Designing a minibinder against flavodoxin

The target is flavodoxin, with this sequence: MAKVLIAYYSRKGQNYWNGSIKNLAKGNTEVVAEMIQKAVGGDLFEIETVKEYPVDYTECTEVAKEELRAKARPELKAYPESMDEYDVIFLGYPCWWGTMPMGVYTFLEHFNFSGKKIVPFCTHEGSRMGGSVNQIKKTAPGAVVPEGLPVHGAEAAEAEDEVAAWAKKSLSAEAGEAGFIKRTLHLG

The starting binder has 85 residues: ELYITTDRFTLFTDDDLSNDDWKIVEVEVEEELADETIEEARDQIADYFGIDLEYVLRLGDGIGGVIPLEDGEVAFYFFVDLSNQ

Predicted starting complex, target first:
């Protein structure tokens, strides 16, 4: 039986939400991560940067922009003790500037994900997955990375049935992964 | 390089946030005109890159969606997906 990690970065407090700024008691990505755990089990792990982002939304956007420009790898407060026991990693993040927050890149670079499945979920207000799936593939070479699930942030609290069905489907699709490798090598 | 000025808005690529797989396009406009310019800006971006509208997405989630500027202006952004073009 595959052992599952649900790793996520989430911002609470001031977030862009349906065209305005809303003060969230719990970030949308965390809400979705908890729904995944409820549906399929697994270990939750919150990715947290040592340096906190500004409480102010506009200041946070500027810090995030500067991190992307610099290709920063912010230091994380902690890591899972080992990745070896996990076969499937659900990886959750908000879409920041069209990609993952830079701390998620830090997380991915810390471990070897070869042969593992990284199943992304991305909270957004319009950008869907952005370029994040391709960035995960580049940052965690050798992992199998399916298309993932975009979840509209303002609708996250109401998405439980969709998230549960998707999470269960993502685990059962492992039976077809051998065909993916064969098809990739012989497509012409 | 994309740079368009009309009587209602200015838009341009942010090269530092862009790469071969995507472009980030900033639109600067008077706040009161922002809602009515979104579709026109999106059309002009799609026309410039020669791509379908489905590959020009409004950034409106998390960080990078809307930034207040000075003097009653705002900035909003598009993510232009070039990964399959």
């Amino acid at each position: 039986m595959a052992k599952v990690l649900i790793a996520y970065y989430s911002r609470k407090g001031q977030n862009y939400w349906n065209g305005s700024i809303k003060n969230l008691a719990k970030g949308n990505t965390e809400v979705v991560a908890e729904m995944i755990q409820k549906a399929v089990g697994g270990d939750l792990f919150e990715i947290e940067t040592v340096k906190e982002y500004p409480v102010d939304y506009t200041e946070c956007t500027e810090v995030a922009k500067e991190e992307l420009r610099a290709k920063a790898r912010p230091e994380l407060k902690a890591y899972p003790e080992s990745m070896d026991e996990y076969d499937v990693i659900f990886l959750g993040y908000p879409c920041w500037w069209g990609t993952m927050p830079m701390g998620v890149y830090t997380f991915l670079e810390h471990f070897n994900f070869s042969g593992k499945k990284i199943v992304p979920f991305c909270t957004h207000e319009g950008s869907r997955m952005g370029g994040s799936v391709n960035q995960i593939k580049k940052t965690a070479p050798g992992a199998v990375v399916p298309e993932g699930l975009p979840v509209h942030g303002a609708e996250a609290a109401e998405a439980e049935d969709e998230v549960a069905a998707w999470a269960k489907k993502s685990l059962s699709a492992e039976a077809g992964e051998a065909g993916f490798i064969k098809r990739t090598l012989h497509l012409g | 390089e994309l740079y368009i000025t009309t009587d209602r808005f200015t838009l341009f690529t942010d090269d530092d946030l862009s790469n071969d797989d995507w472009k980030i396009v900033e639109v600067e406009v008077e706040e009161e005109l922002a809602d009515e310019t979104i579709e026109e800006a999106r059309d002009q971006i799609a026309d410039y890159f020669g791509i379908d509208l489905e590959y020009v997405l409004r950034l409106g989630d998390g960080i990078g969606g809307v930034i207040p500027l000075e003097d009653g202006e705002v900035a909003f952004y598009f993510f232009v997906d070039l990964s399959n073009q």

All structures and effects here are computational, so each verdict comes from a prediction and none from an assay.

1. What happens with W22R? In the starting design, our first baseline, this binder strand tryptophan rests against the target's T99, G131 and Q135. The predicted effect is strongly negative. The candidate no longer docks with any confidence, so there are no new contacts to read. Tryptophan offers a broad, rigid face that can cover a small residue like glycine, and a flexible, charged arginine is probably a poor stand-in.

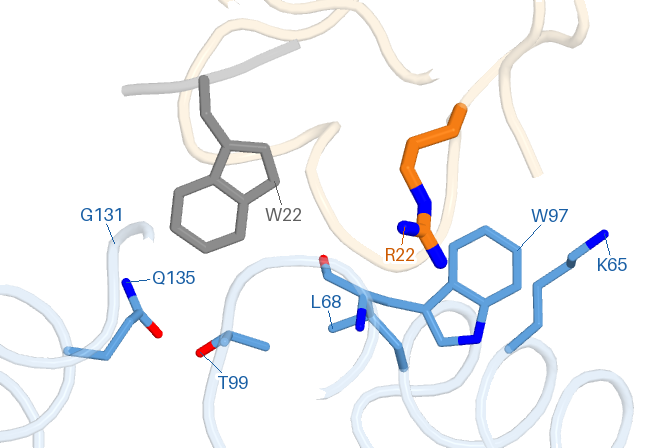
W22R near the target's W97, T99, G131 and Q135, with the candidate laid onto the earlier pose, the old side chain in gray, the new one in orange and target residues in blue. Here and below, any dashes link polar atoms that lie close in one sampled model; the discussion ignores those that don't recur across predictions.

2. How does I63M compare? The isoleucine sits in a binder loop and touches the target's Y57, C60, T61 and W96. This substitution is predicted to be neutral, and the baseline stays. Methionine keeps C60, T61 and W96, gives up Y57, and reaches A64 and W97. One hydrophobic side chain seems to replace another with no net gain.

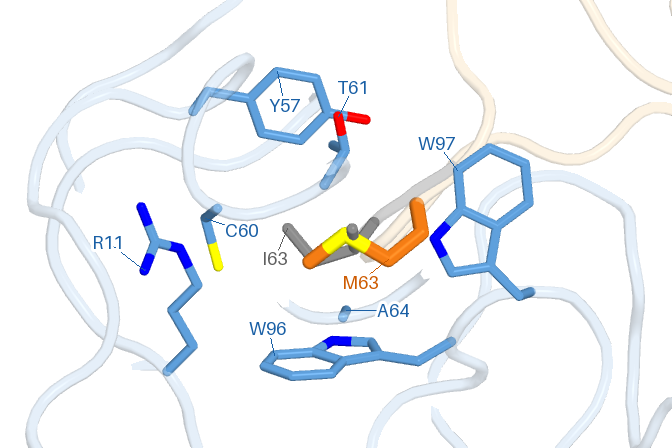
I63M with the target's Y57, C60, T61, A64, W96 and W97.

3. What about L17Y/F79D together? The binder's loop residue L17 lies against K65, L68 and R69 on a target helix and also meets W97, while its strand residue F79 covers the target's G98 and G130. Here the predicted effect is negative by a wide margin, and no reliable complex emerges. Tyrosine may be too bulky for the leucine's place, and aspartate puts a charge where a nonpolar ring lay. Either could be responsible.

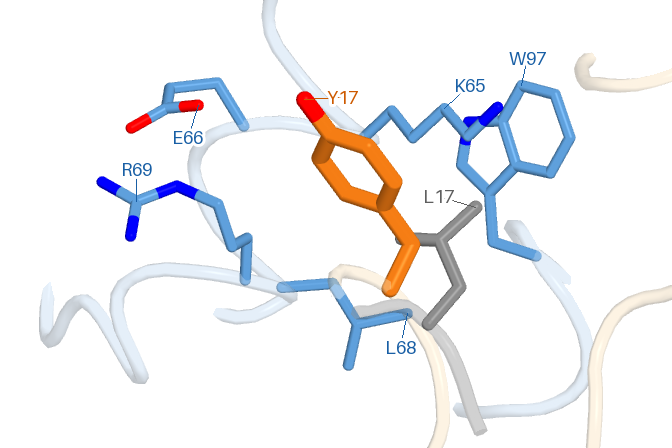
L17Y beside the target's K65, E66, L68, R69 and W97.

4. What does D16A/L17K do? The binder's D16 forms a salt bridge with the target's R69, and L17 next door touches K65, L68, R69 and W97. The pair has a large negative predicted effect, leaving the binder's placement uncertain. Alanine cannot make the salt bridge, and lysine would bring a positive charge close to K65 and R69. Both plausibly work against this basic patch, though their shares cannot be separated.

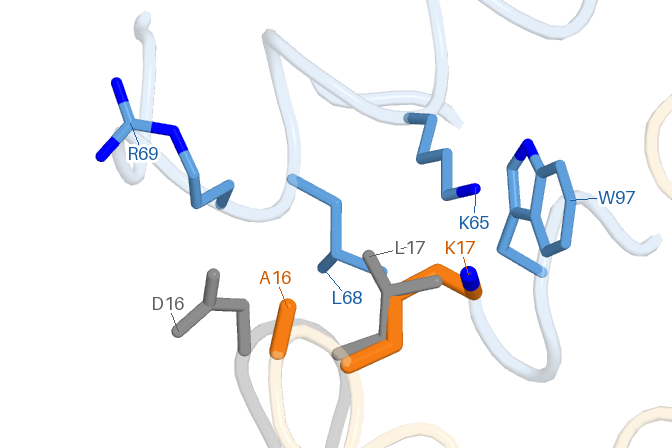
D16A/L17K with the target's K65, L68, R69 and W97.

5. Where does Y77L lead? The tyrosine extends from a binder strand to meet the target's W97. The effect is predicted to be sharply negative. Leucine still touches W97, so the contacts alone do not explain the drop. Perhaps the larger, flat aromatic ring fits against the tryptophan, or supports nearby binder residues, in a way that a branched side chain cannot.

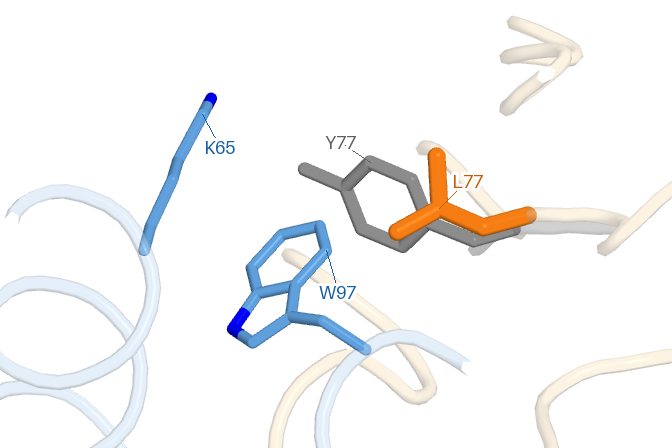
Y77L next to the target's K65 and W97.

6. What comes of I63S? This puts a small polar residue in place of the binder isoleucine that contacts the target's Y57, C60, T61 and W96. The predicted effect is negligible, and the baseline keeps I63. Serine drops those contacts and touches W97 instead. Since methionine also made little difference, this loop position appears tolerant, a reminder that a well-connected side chain can still be replaceable.

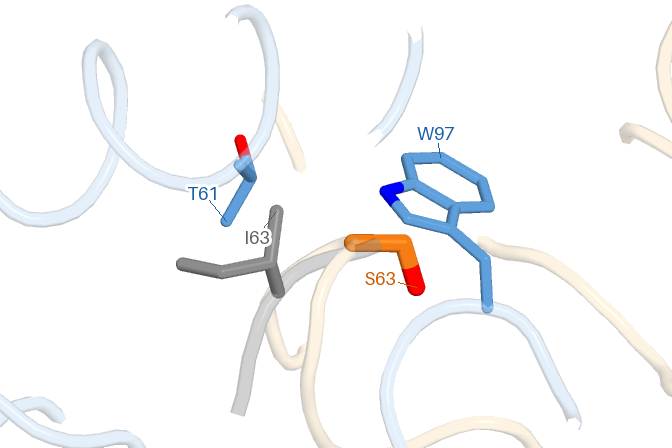
I63S near the target's T61 and W97, with the old binder laid onto the new pose.

7. How does D61Y/F79N fare? The binder's loop residue D61 hydrogen bonds to the backbone of the target's H124 and lies against H124 and the like-charged E125, while F79 covers G98 and G130. Together the substitutions have a clearly negative predicted effect. Y61 leans on the target's Y16 and makes a backbone-to-backbone hydrogen bond with E125, but N79 only grazes W97 and G98. Losing the phenylalanine's nonpolar cover is a plausible cause, consistent with the F79D candidate, although neither substitution at 79 is tested alone.

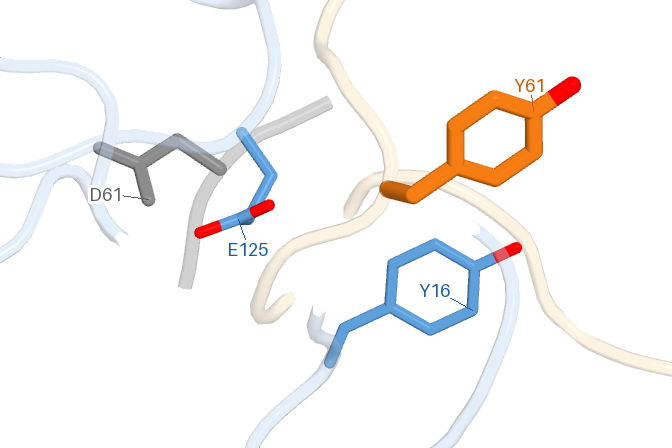
D61Y with the target's Y16 and E125, the old binder laid onto the new pose.

8. And Y77E? The binder tyrosine that meets the target's W97 now becomes an acid. A strongly negative effect is predicted, and the candidate finds no dependable binding position. Glutamate would set a charge against a largely nonpolar ring. With leucine also far behind the baseline, the simplest inference is that this position needs the size or aromatic character of tyrosine.

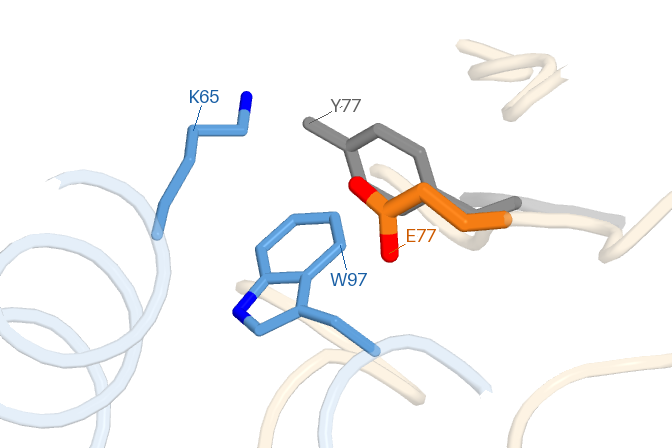
Y77E beside the target's K65 and W97.

9. What does R58N change? This arginine, on a binder strand, only brushes the target's Y16, G126 and S127. The predicted effect is positive, and the candidate becomes the baseline. N58 forms a backbone-to-backbone hydrogen bond with S127. Elsewhere, the binder's D14 gains a salt bridge with the target's K65, I63 reaches R11, and I67 reaches T61. Because the bond to S127 uses main-chain atoms, the benefit may come from removing a long side chain and letting the strand settle against the target loop.

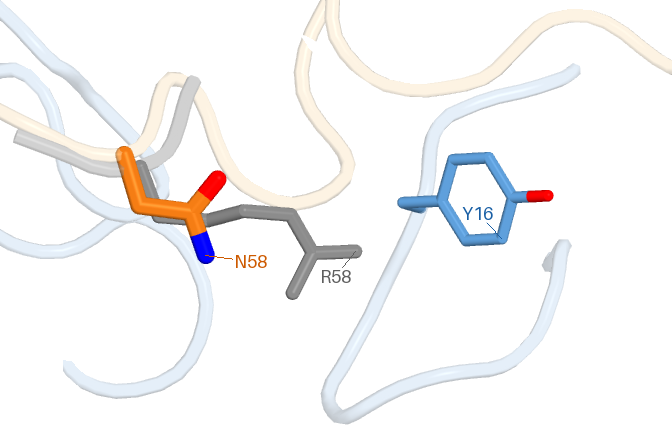
R58N near the target's Y16.

10. What is the result of I24M/D61R? The binder's strand residue I24 touches the target's W97, and in the current baseline D61 lies against Y16 and makes a backbone hydrogen bond to Y57. This pair comes out positive in the prediction, and both substitutions are carried forward. M24 and R61 keep the same partners, but contacts shift elsewhere. The binder's L17 meets R69, D21 hydrogen bonds to Q135, and L57 moves from S127 to G130, while the D14–K65 salt bridge and the W22–G131 contact disappear. Methionine may mold better to W97, or arginine may suit the neighborhood of the acidic E125, but neither can be credited alone.

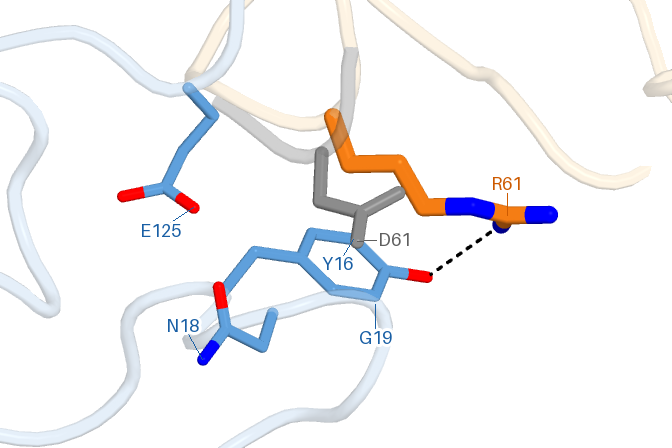
D61R with the target's Y16, N18, G19 and E125.

11. What happens with T10S? The threonine is on a binder strand and has no lasting contact with the target. The predicted effect is essentially nil, so T10 stays. Serine is likewise out of reach, although the binder's S83 picks up a hydrogen bond to the target's N134. A conservative change away from the interface would be expected to matter little.

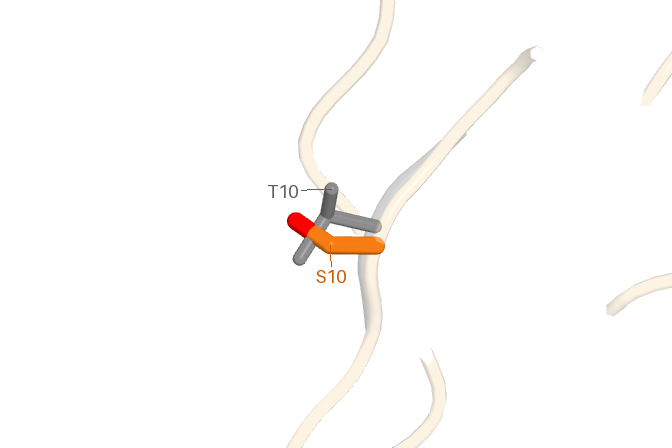
T10S, with no target residue close enough to draw.

12. How does D21R turn out? This binder loop aspartate hydrogen bonds to the target's Q135 and forms a salt bridge with K138, both on one helix. Reversing its charge has a heavily negative predicted effect. R21 holds no consistent contact with the target, and a hydrogen bond gained between the binder's S83 and the target's N134 does not compensate. The likely reason is that arginine both removes the attraction to K138 and faces it with a like charge.

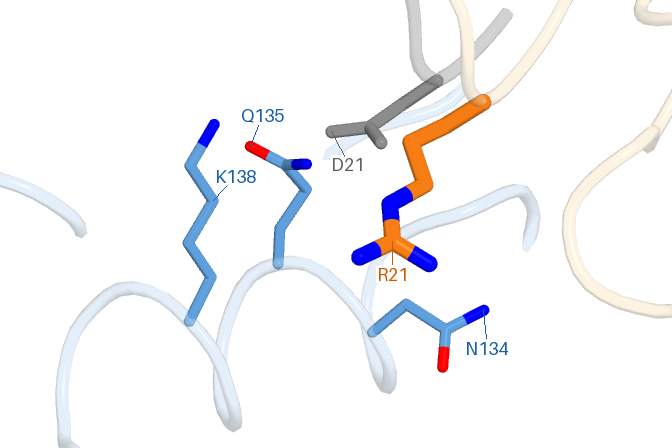
D21R with the target's N134, Q135 and K138.

13. What about S83T? The serine lies in a loop near the binder's C-terminus and touches the target's N134. The prediction shows a positive effect, making this the new baseline. T83 still contacts N134, and the binder's D81 now hydrogen bonds to it. The binder's D21 also nestles against K138 and R61 gains a backbone-to-backbone hydrogen bond with E125, while P68 loses contact with T58. Threonine's extra methyl group may steady the tail against the target helix.

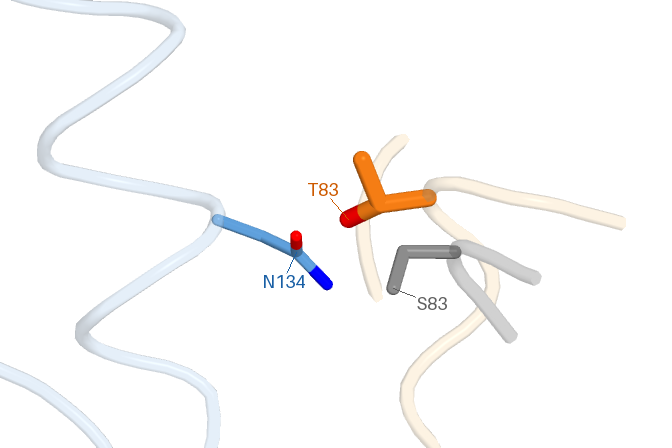
S83T beside the target's N134.

14. What does I45M do? This isoleucine belongs to a binder helix and makes no regular contact with the target. The predicted effect is negative, and large: the complex can no longer be modelled with confidence. Interface contacts offer no explanation. One possibility is that I45 supports the binder's own core, and that methionine disturbs the fold that presents the binding surface.

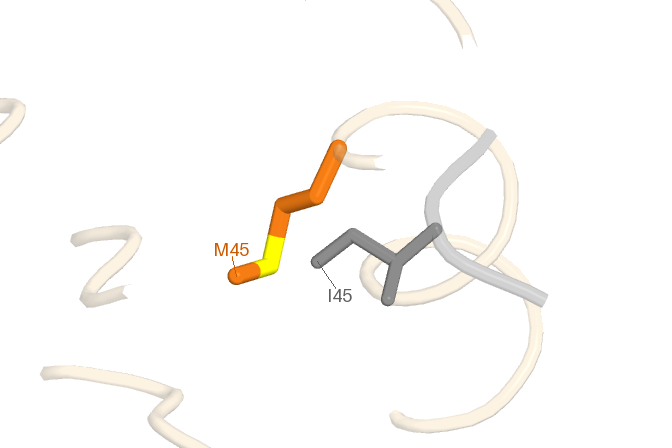
I45M, with no target residue near enough to be shown.

15. How does L57I compare? The leucine, on a binder strand, rests against the target's G130. This substitution has a positive predicted effect and is kept. I57 holds on to G130 and also touches S127. Isoleucine branches close to the backbone and favors strands, which may help it fit this shallow stretch of target loop.

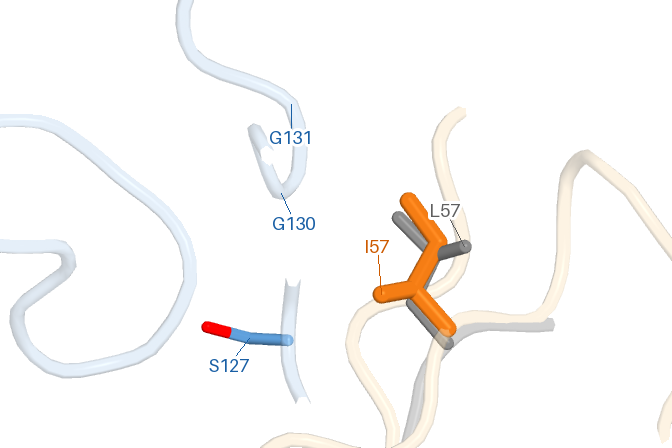
L57I with the target's S127, G130 and G131.

The best design overall carries I24M/L57I/R58N/D61R/S83T. Its predicted interface is confident and far better than that of the starting design. Its sequence is: ELYITTDRFTLFTDDDLSNDDWKMVEVEVEEELADETIEEARDQIADYFGIDLEYVINLGRGIGGVIPLEDGEVAFYFFVDLTNQ

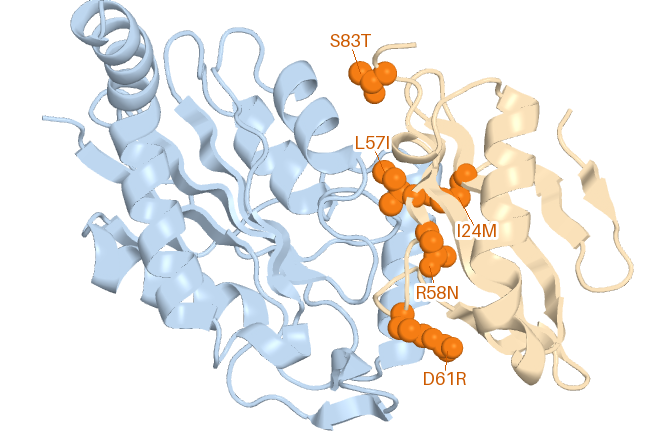
The whole final complex, with the target in pale blue, the binder in pale orange and the side chains that differ from the start as orange spheres.

So what does this flavodoxin want from a binder? The predictions favor nonpolar cover around the target's W97, supplied by the binder's L17, M24, L59 and Y77, with F79 over the neighboring G98. They also favor keeping W22, which ends up against the target's L68 and Q135. Tyrosine at 77 and tryptophan at 22 have the most direct support, while the case for L17 and F79 rests on paired substitutions.

Around that center, the predictions favor an acid at binder position 21 facing K138 and Q135, and more tentatively one at 16 near R69. Isoleucine at 57 and asparagine at 58 suit the target's S127 loop, threonine at 83 suits N134, and arginine at 61 is favored in company with M24. Positions 10 and 63 tolerate the substitutions tried. The changes to avoid are charges in place of the central hydrophobic residues, a smaller nonaromatic side chain at 77, a positive residue facing K138, and methionine at 45, even though that position lies away from the target.